Fitting a nanobody to a cysteinyl-tRNA ligase anticodon binding domain

The starting design is a nanobody that rests its CDR2 and CDR3 loops against a mostly helical patch of its target, a cysteinyl-tRNA ligase anticodon binding domain-containing protein from Pseudomonadota. All structures and binding changes here are computed, not measured, and reflect how a prediction model rates each interface.

Target: MGLLTVNPDEYLQEVSQGLAVAEIDQLITARNAARTQKNWAEADRIRDVLQAQGVVLEDSATGTSWRRG

Starting nanobody: QVQLVESGGGSVQAGGSLRLSCAASGYTIDKLIVAWFRQAPGKGDERVAVIFPGVGVTNYADSVKGRFTISQDNAKNTVYLQMNSLKPEDTALYYCASLRLLARTGGYDNWGQGTQVTVSS

Predicted structure:
Amino acid sequence: MGLLTVNPDEYLQEVSQGLAVAEIDQLITARNAARTQKNWAEADRIRDVLQAQGVVLEDSATGTSWRRG
Amino acid sequence: QVQLVESGGGSVQAGGSLRLSCAASGYTIDKLIVAWFRQAPGKGDERVAVIFPGVGVTNYADSVKGRFTISQDNAKNTVYLQMNSLKPEDTALYYCASLRLLARTGGYDNWGQGTQVTVSS
């Protein structure tokens, strides 16, 4: 049996795919702070940044979650 | 077309400091998400630091938190990585990459060629 390895090009490309989970979480925290301060323009700007990078926010009564879109 | 050119690499003893520069042209950095990556021998690429223009958010890898600081100077169209308290395990090729802040490009779409940092014990 030969060794099956992950395609090196595909593996390296995963590292370059945009925002990391920790970065998304920090942006959501910054958006929550903006909303608490009633800085709605900044909150909307942060949502627009996330959405442009393929991150869709889902607001609910219990908080904000996200998924890649 | 965005172009990124790194400078400031070199050799330093453990405990020393270096400041890397990522000079951008063809686009203004206040509309770019800029990250520093590093590639050490035998390891995959690691995103070391990222800065989001306008929102005041930065993020760091746990391995460098408290020692490295990313910053930007809009007048010089340049992003910096200040590296303090350097360790031999920080030895790597350091390179910057950018994403356009408000455009979907499928990931970092502009990459610098890198600058070598070597930390000796």

Numbering runs sequentially along each chain, without an antibody scheme. The nanobody's CDR2 covers target Leu19, Glu23, Gln26, Leu27 and Ile46, while its framework Arg47 forms a salt bridge with target Glu23. CDR3 lies across target Asp48, Val49 and Gln53 and reaches Gly18. Every mutation is in the nanobody, and each mutant is made from the best design so far.

What happens with Phe52 to Pro, Val55 to Ser and Asn59 to Gly? In CDR2, Phe52 lies against target Leu19, Glu23 and Leu27, Val55 meets target Ile46, and Asn59 hydrogen bonds to target Gln26.

Result: Binding is predicted to weaken greatly, and the model cannot place the nanobody reliably. Losing the aromatic ring and trimming two other side chains probably removes too much contact surface.

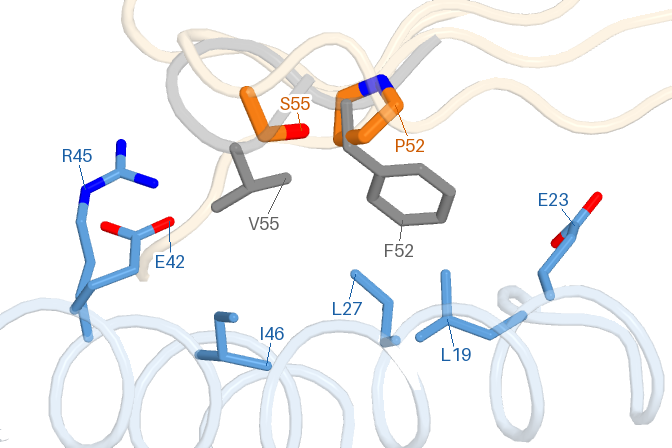
Phe52 to Pro and Val55 to Ser are overlaid on the earlier pose, with old side chains gray, new ones orange, and target residues including Leu19, Leu27 and Ile46 blue. Throughout, dashed lines are the polar contacts of just the one model drawn; only those that persist from model to model count as bonds in the text.

How about Val55 to Asn, Asn59 to Gln and Leu99 to Gln? Val55 touches target Ile46, Asn59 lies against target Glu23 and Gln26, and Leu99 in CDR3 rests on target Gly18.

Result: This mutant scores far below the start, with no dependable structure of the complex. Two hydrophobic contacts turn polar and an amide grows longer, and any of these could be responsible.

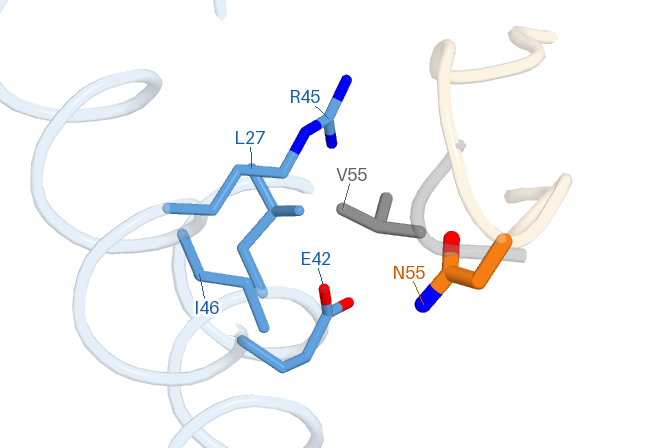
Val55 to Asn is overlaid on the earlier pose near target Leu27 and Ile46.

What do Ile33 to Phe, Ala103 to Pro and Gly107 to Ser do? Ile33 in CDR1 sits against target Gln53. Ala103 grazes target Ala52 and Gln53, and Gly107 skims target Ser16 through Gly18.

Result: The set is predicted to be very harmful, leaving the binding geometry uncertain. The ring may crowd the interface, or proline and the loss of glycine may reshape CDR3.

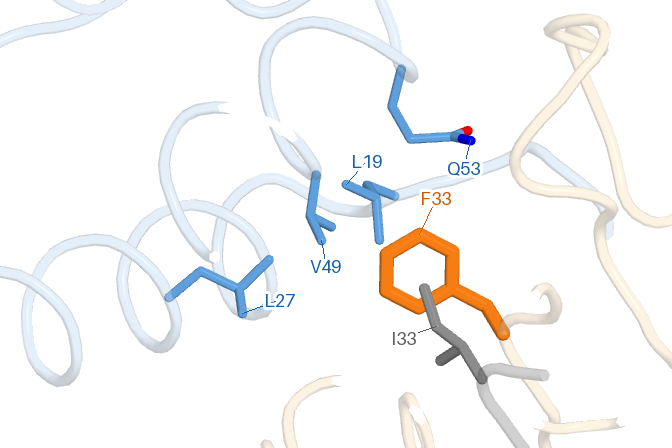
Ile33 to Phe is shown with target Leu19, Leu27, Val49 and Gln53.

What follows from Val55 to Thr, Leu99 to Lys and Ala103 to Ser? Val55 contacts target Ile46, Leu99 contacts target Gly18, and Ala103 just reaches target Ala52 and Gln53.

Result: The mutations are predicted to strengthen binding, and all three are carried forward. Thr55 meets target Leu27 as well as Ile46, Lys99 hydrogen bonds to target Gln53, and Ser103 stays peripheral. Nearby, the nanobody's Asn59 switches its hydrogen bond from target Gln26 to Glu23, its Val57 settles against target Gln26, and its Arg47 loses a bond to the backbone of target Gly18. Threonine keeps valine's branched shape and lysine offers a long hydrogen bond donor, so either may contribute.

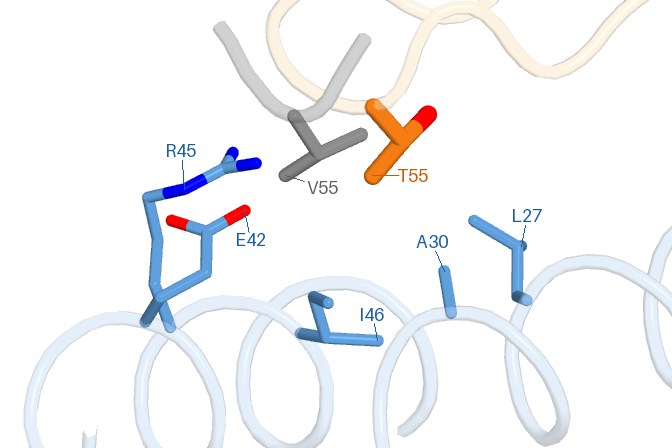
Val55 to Thr is shown with target Leu27, Ala30 and Ile46.

Where do Val57 to Asp, Leu102 to Tyr and Gly106 to Asn lead? Val57 covers target Gln26 and Leu27, Leu102 covers target Asp48 and Val49, and Gly106 brushes target Ser16 and Gln17.

Result: By the model, this mutant is much less likely to bind, and its placement is unresolved. Aspartate is a plausible culprit, since it would put a charge against target Leu27 and near the acidic Glu23.

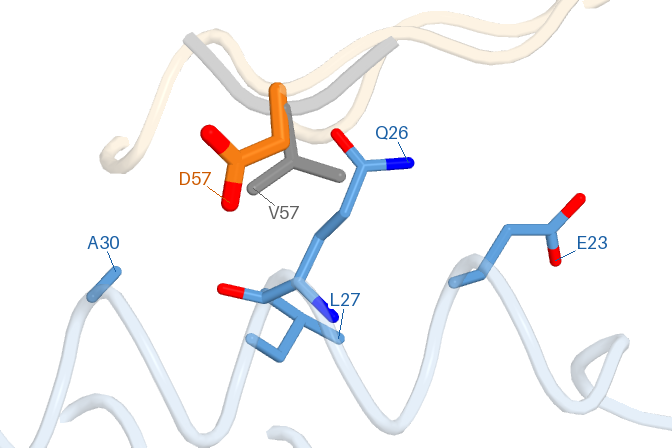
Val57 to Asp is overlaid on the earlier pose near target Glu23, Gln26 and Leu27.

How does CDR3 take Arg100 to Lys, Ser103 to Tyr and Gly107 to Arg? Arg100 makes a backbone hydrogen bond to target Gln53. Ser103 lightly contacts target Ala52 and Gln53, as Gly107 does target Ser16.

Result: It scores far below the best design so far and yields no trustworthy contacts. Two large side chains in place of small ones may not fit at the rim.

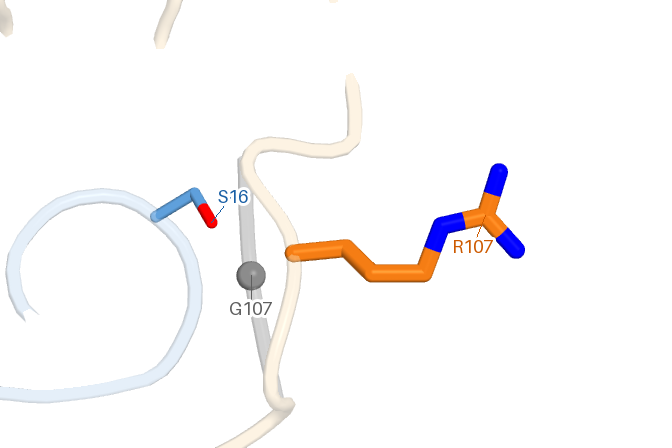
Gly107 to Arg is overlaid on the earlier pose beside target Ser16.

What does Leu101 to Glu do alone? Leu101 leans on target Val49, and its backbone hydrogen bonds to target Gln53.

Result: The mutation is predicted to be helpful and joins the best design so far. Glu101 keeps both interactions and adds a salt bridge with target Arg45, although the nanobody's Arg104 loses a hydrogen bond to the backbone of target Gly69. Glutamate probably suits this spot because its carbon stem can cover the valine while its charged tip reaches the arginine.

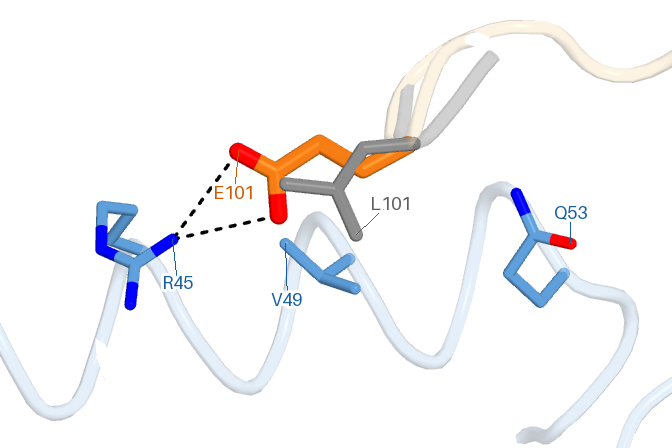
Leu101 to Glu is shown with target Arg45, Val49 and Gln53.

What about Thr55 to Val, Gly106 to Leu and Gly107 to Asn? Thr55 now nestles among target Leu27, Ala30 and Ile46. Gly106 skims target Gln17 and Gly18, while Gly107 has no consistent partner.

Result: Predicted binding is about unchanged, and the mutations are not kept. Leu106 meets target Gln53, and the nanobody's Lys99, Asn107 and Tyr108 all engage target Gln17. However, Val55 only grazes its patch, and the nanobody's Arg104 leaves target Ala52. The gains and losses may cancel.

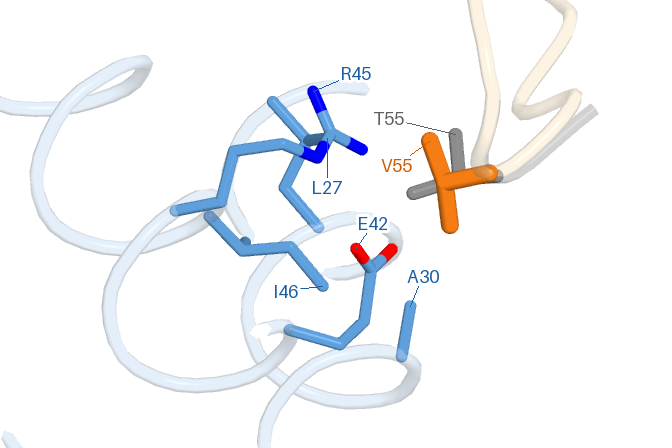
Thr55 to Val is shown with target Leu27, Ala30 and Ile46.

How do Val57 to Met, Asn59 to Gln and Leu102 to Ile fare? Val57 rests on target Gln26 and Leu27, Asn59 hydrogen bonds to target Glu23, and Leu102 lies over target Asp48 and Val49.

Result: They are predicted to weaken binding sharply, with no settled arrangement of the complex. Each keeps its chemical class, which suggests that length or branching matters at one or more of these positions.

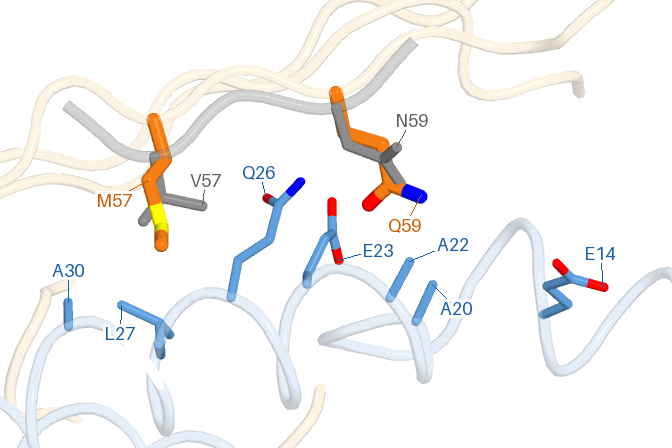
Asn59 to Gln and Val57 to Met are shown with target Glu23, Gln26 and Leu27.

What is the effect of Thr105 to Ile? This CDR3 threonine makes no lasting contact with the target.

Result: The mutation is predicted to be harmless but brings no clear gain and is set aside. Ile105 also finds no regular partner, which probably explains the indifference.

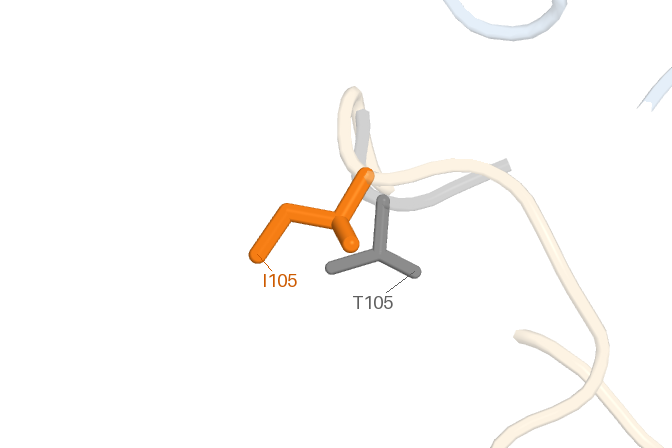
Thr105 to Ile is shown with no target residue close enough to draw.

What comes of Asn59 to Arg, Glu101 to Gln and Gly106 to Glu? Asn59 bonds to target Glu23, Glu101 pairs with target Arg45, and Gly106 brushes target Gln17 and Gly18.

Result: The model finds this mutant far less likely to bind and cannot position it with confidence. Neutral glutamine cannot form the salt bridge, though the other two mutations may share the blame.

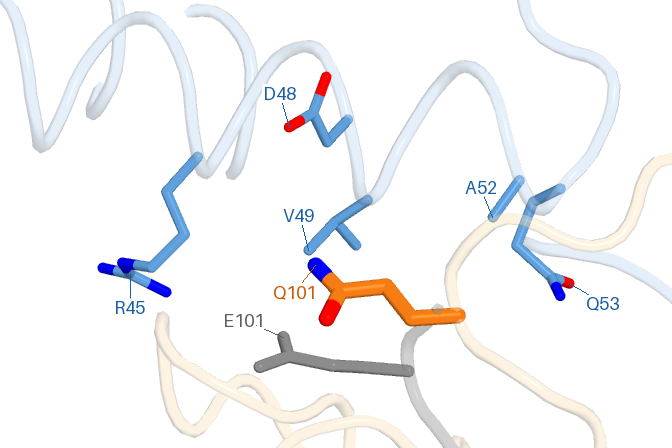
Glu101 to Gln is shown with target Arg45, Val49 and Gln53.

What happens with Phe52 to Tyr, Val57 to Leu and Lys99 to Thr? Phe52 covers target Leu19, Glu23 and Leu27, Val57 meets target Gln26 and Leu27, and Lys99 bonds to target Gln53.

Result: The mutant scores far below the best design so far, and its contacts are uncertain. The added hydroxyl and longer leucine could crowd target Leu27, while threonine is probably too short to replace lysine's bond.

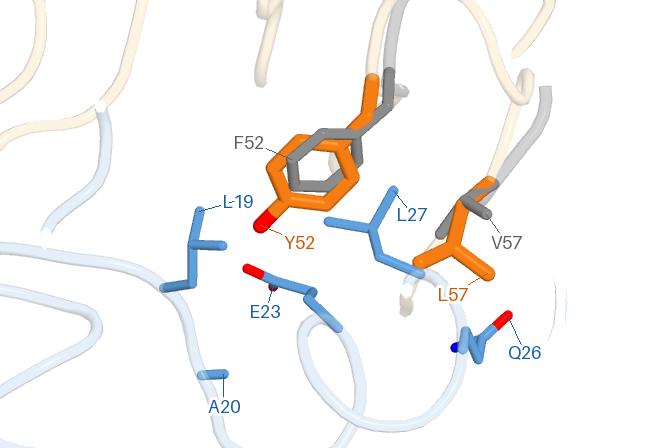
Phe52 to Tyr and Val57 to Leu are overlaid on the earlier pose near target Leu19, Glu23 and Leu27.

What does Gly106 to Leu do alone? The glycine makes only glancing contact with target Gln17 and Gly18.

Result: It scores about level with the best design so far and is not retained. Leu106 has no steady partner this time, so its earlier contact with target Gln53 may have depended on the accompanying mutations.

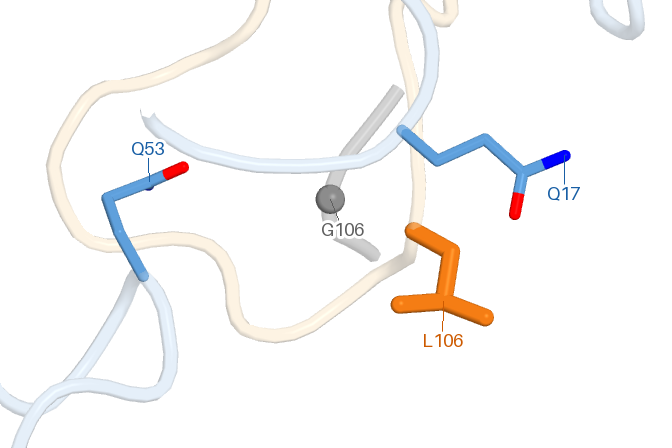
Gly106 to Leu is shown with target Gln17 and Gln53.

How about Thr55 to Ile, Val57 to Asn and Lys99 to Gly? Thr55 contacts target Leu27, Ala30 and Ile46, Val57 contacts target Gln26 and Leu27, and Lys99 hydrogen bonds to target Gln53.

Result: The combination is predicted to be very harmful, and no reliable complex emerges. Glycine removes the lysine side chain entirely, and asparagine may be a poor neighbour for target Leu27.

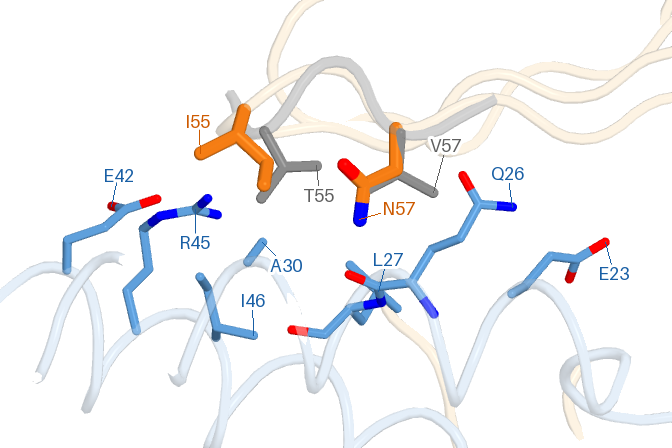
Thr55 to Ile and Val57 to Asn are overlaid on the earlier pose near target Gln26, Leu27 and Ile46.

Where do Thr105 to Ile, Gly106 to Asn and Asp109 to Glu lead? Thr105 and Asp109 have no consistent target contact, and Gly106 skims target Gln17 and Gly18.

Result: By the model, this mutant is more likely to bind, and all three mutations are kept. Asn106 now rests against target Gln17, while Ile105 and Glu109 remain unengaged. The new contact is a plausible reason, especially as Ile105 alone changed little, but an indirect effect of Glu109 cannot be excluded.

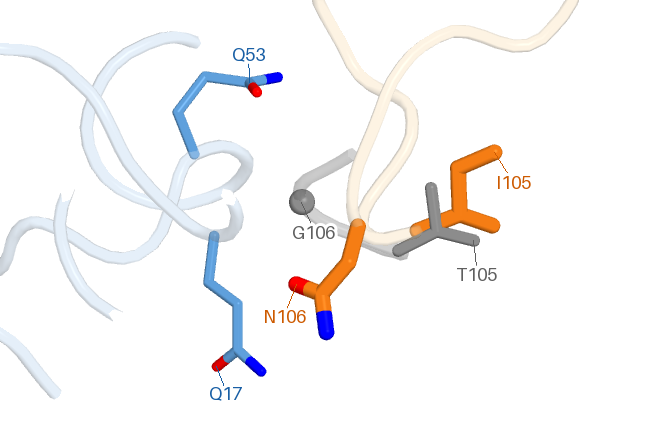
Gly106 to Asn and Thr105 to Ile are shown with target Gln17 and Gln53.

How does CDR2 take Thr55 to Tyr, Val57 to Asn and Asn59 to Arg? Thr55 and Val57 both lean on target Leu27, and Asn59 bonds to target Glu23.

Result: Binding is predicted to weaken greatly, with the nanobody's position left in doubt. Tyrosine and arginine may be too bulky here, and asparagine gives up valine's hydrophobic surface.

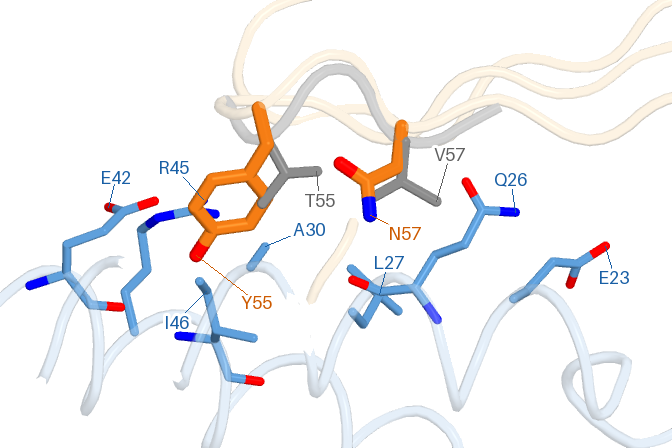
Thr55 to Tyr and Val57 to Asn are overlaid on the earlier pose near target Gln26, Leu27 and Ile46.

What do Pro53 to Thr, Arg100 to Asp and Glu101 to Tyr do? The nanobody's Pro53 grazes target Arg45, and its Arg100 now only brushes target Gln53. Glu101 engages target Arg45, Val49 and Gln53.

Result: This mutant scores far below the best design so far and lacks a dependable orientation. Losing the salt bridge is a likely cost, and replacing proline may also loosen CDR2.

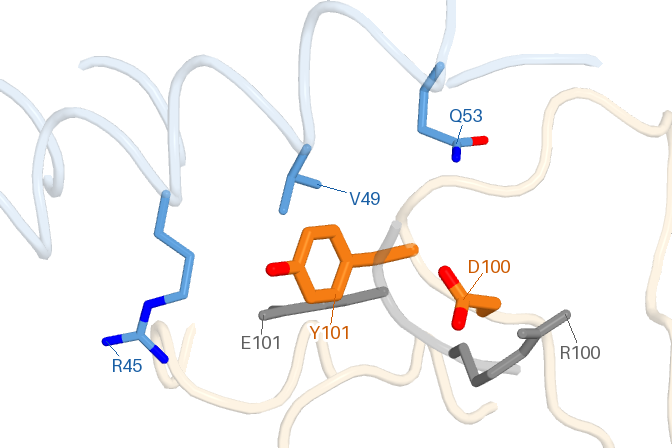
Glu101 to Tyr and Arg100 to Asp are shown with target Arg45, Val49 and Gln53.

The best design overall carries Val55 to Thr, Leu99 to Lys, Leu101 to Glu, Ala103 to Ser, Thr105 to Ile, Gly106 to Asn and Asp109 to Glu. It scores far above the start, with a confidently predicted interface.

Final nanobody: QVQLVESGGGSVQAGGSLRLSCAASGYTIDKLIVAWFRQAPGKGDERVAVIFPGTGVTNYADSVKGRFTISQDNAKNTVYLQMNSLKPEDTALYYCASKRELSRINGYENWGQGTQVTVSS

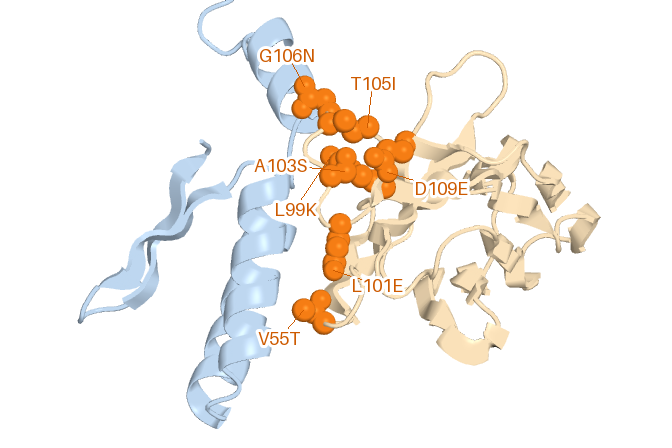
The whole final complex shows the target in pale blue, the nanobody in pale orange and side chains that differ from the start as orange spheres.

Against this target, the predictions favor a closely fitted CDR2. The nanobody's aromatic Phe52 and compact, branched Thr55 and Val57 gather around target Leu27, while its short amide Asn59 and basic framework Arg47 hold target Glu23. In CDR3, they favor an acid at 101 to reach target Arg45, the only gain traced to a single mutation. They also favor a long donor at 99 for target Gln53, leucine at 102 over target Asp48 and Val49, and possibly asparagine at 106 beside target Gln17. The nanobody's Ile33 and its backbone at 101 and 103 complete the hold on target Gln53.

Nanobody positions 105 and 106 have some room for variation. The predictions argue against removing the acid at 101, shortening Lys99, or adding bulk at 55 or 103. They also discourage altering nanobody positions 52, 57, 59 and 102, where every mutant tried scored far lower, even with conservative replacements. These warnings all come from combined mutations, so the cost of each one alone remains unknown.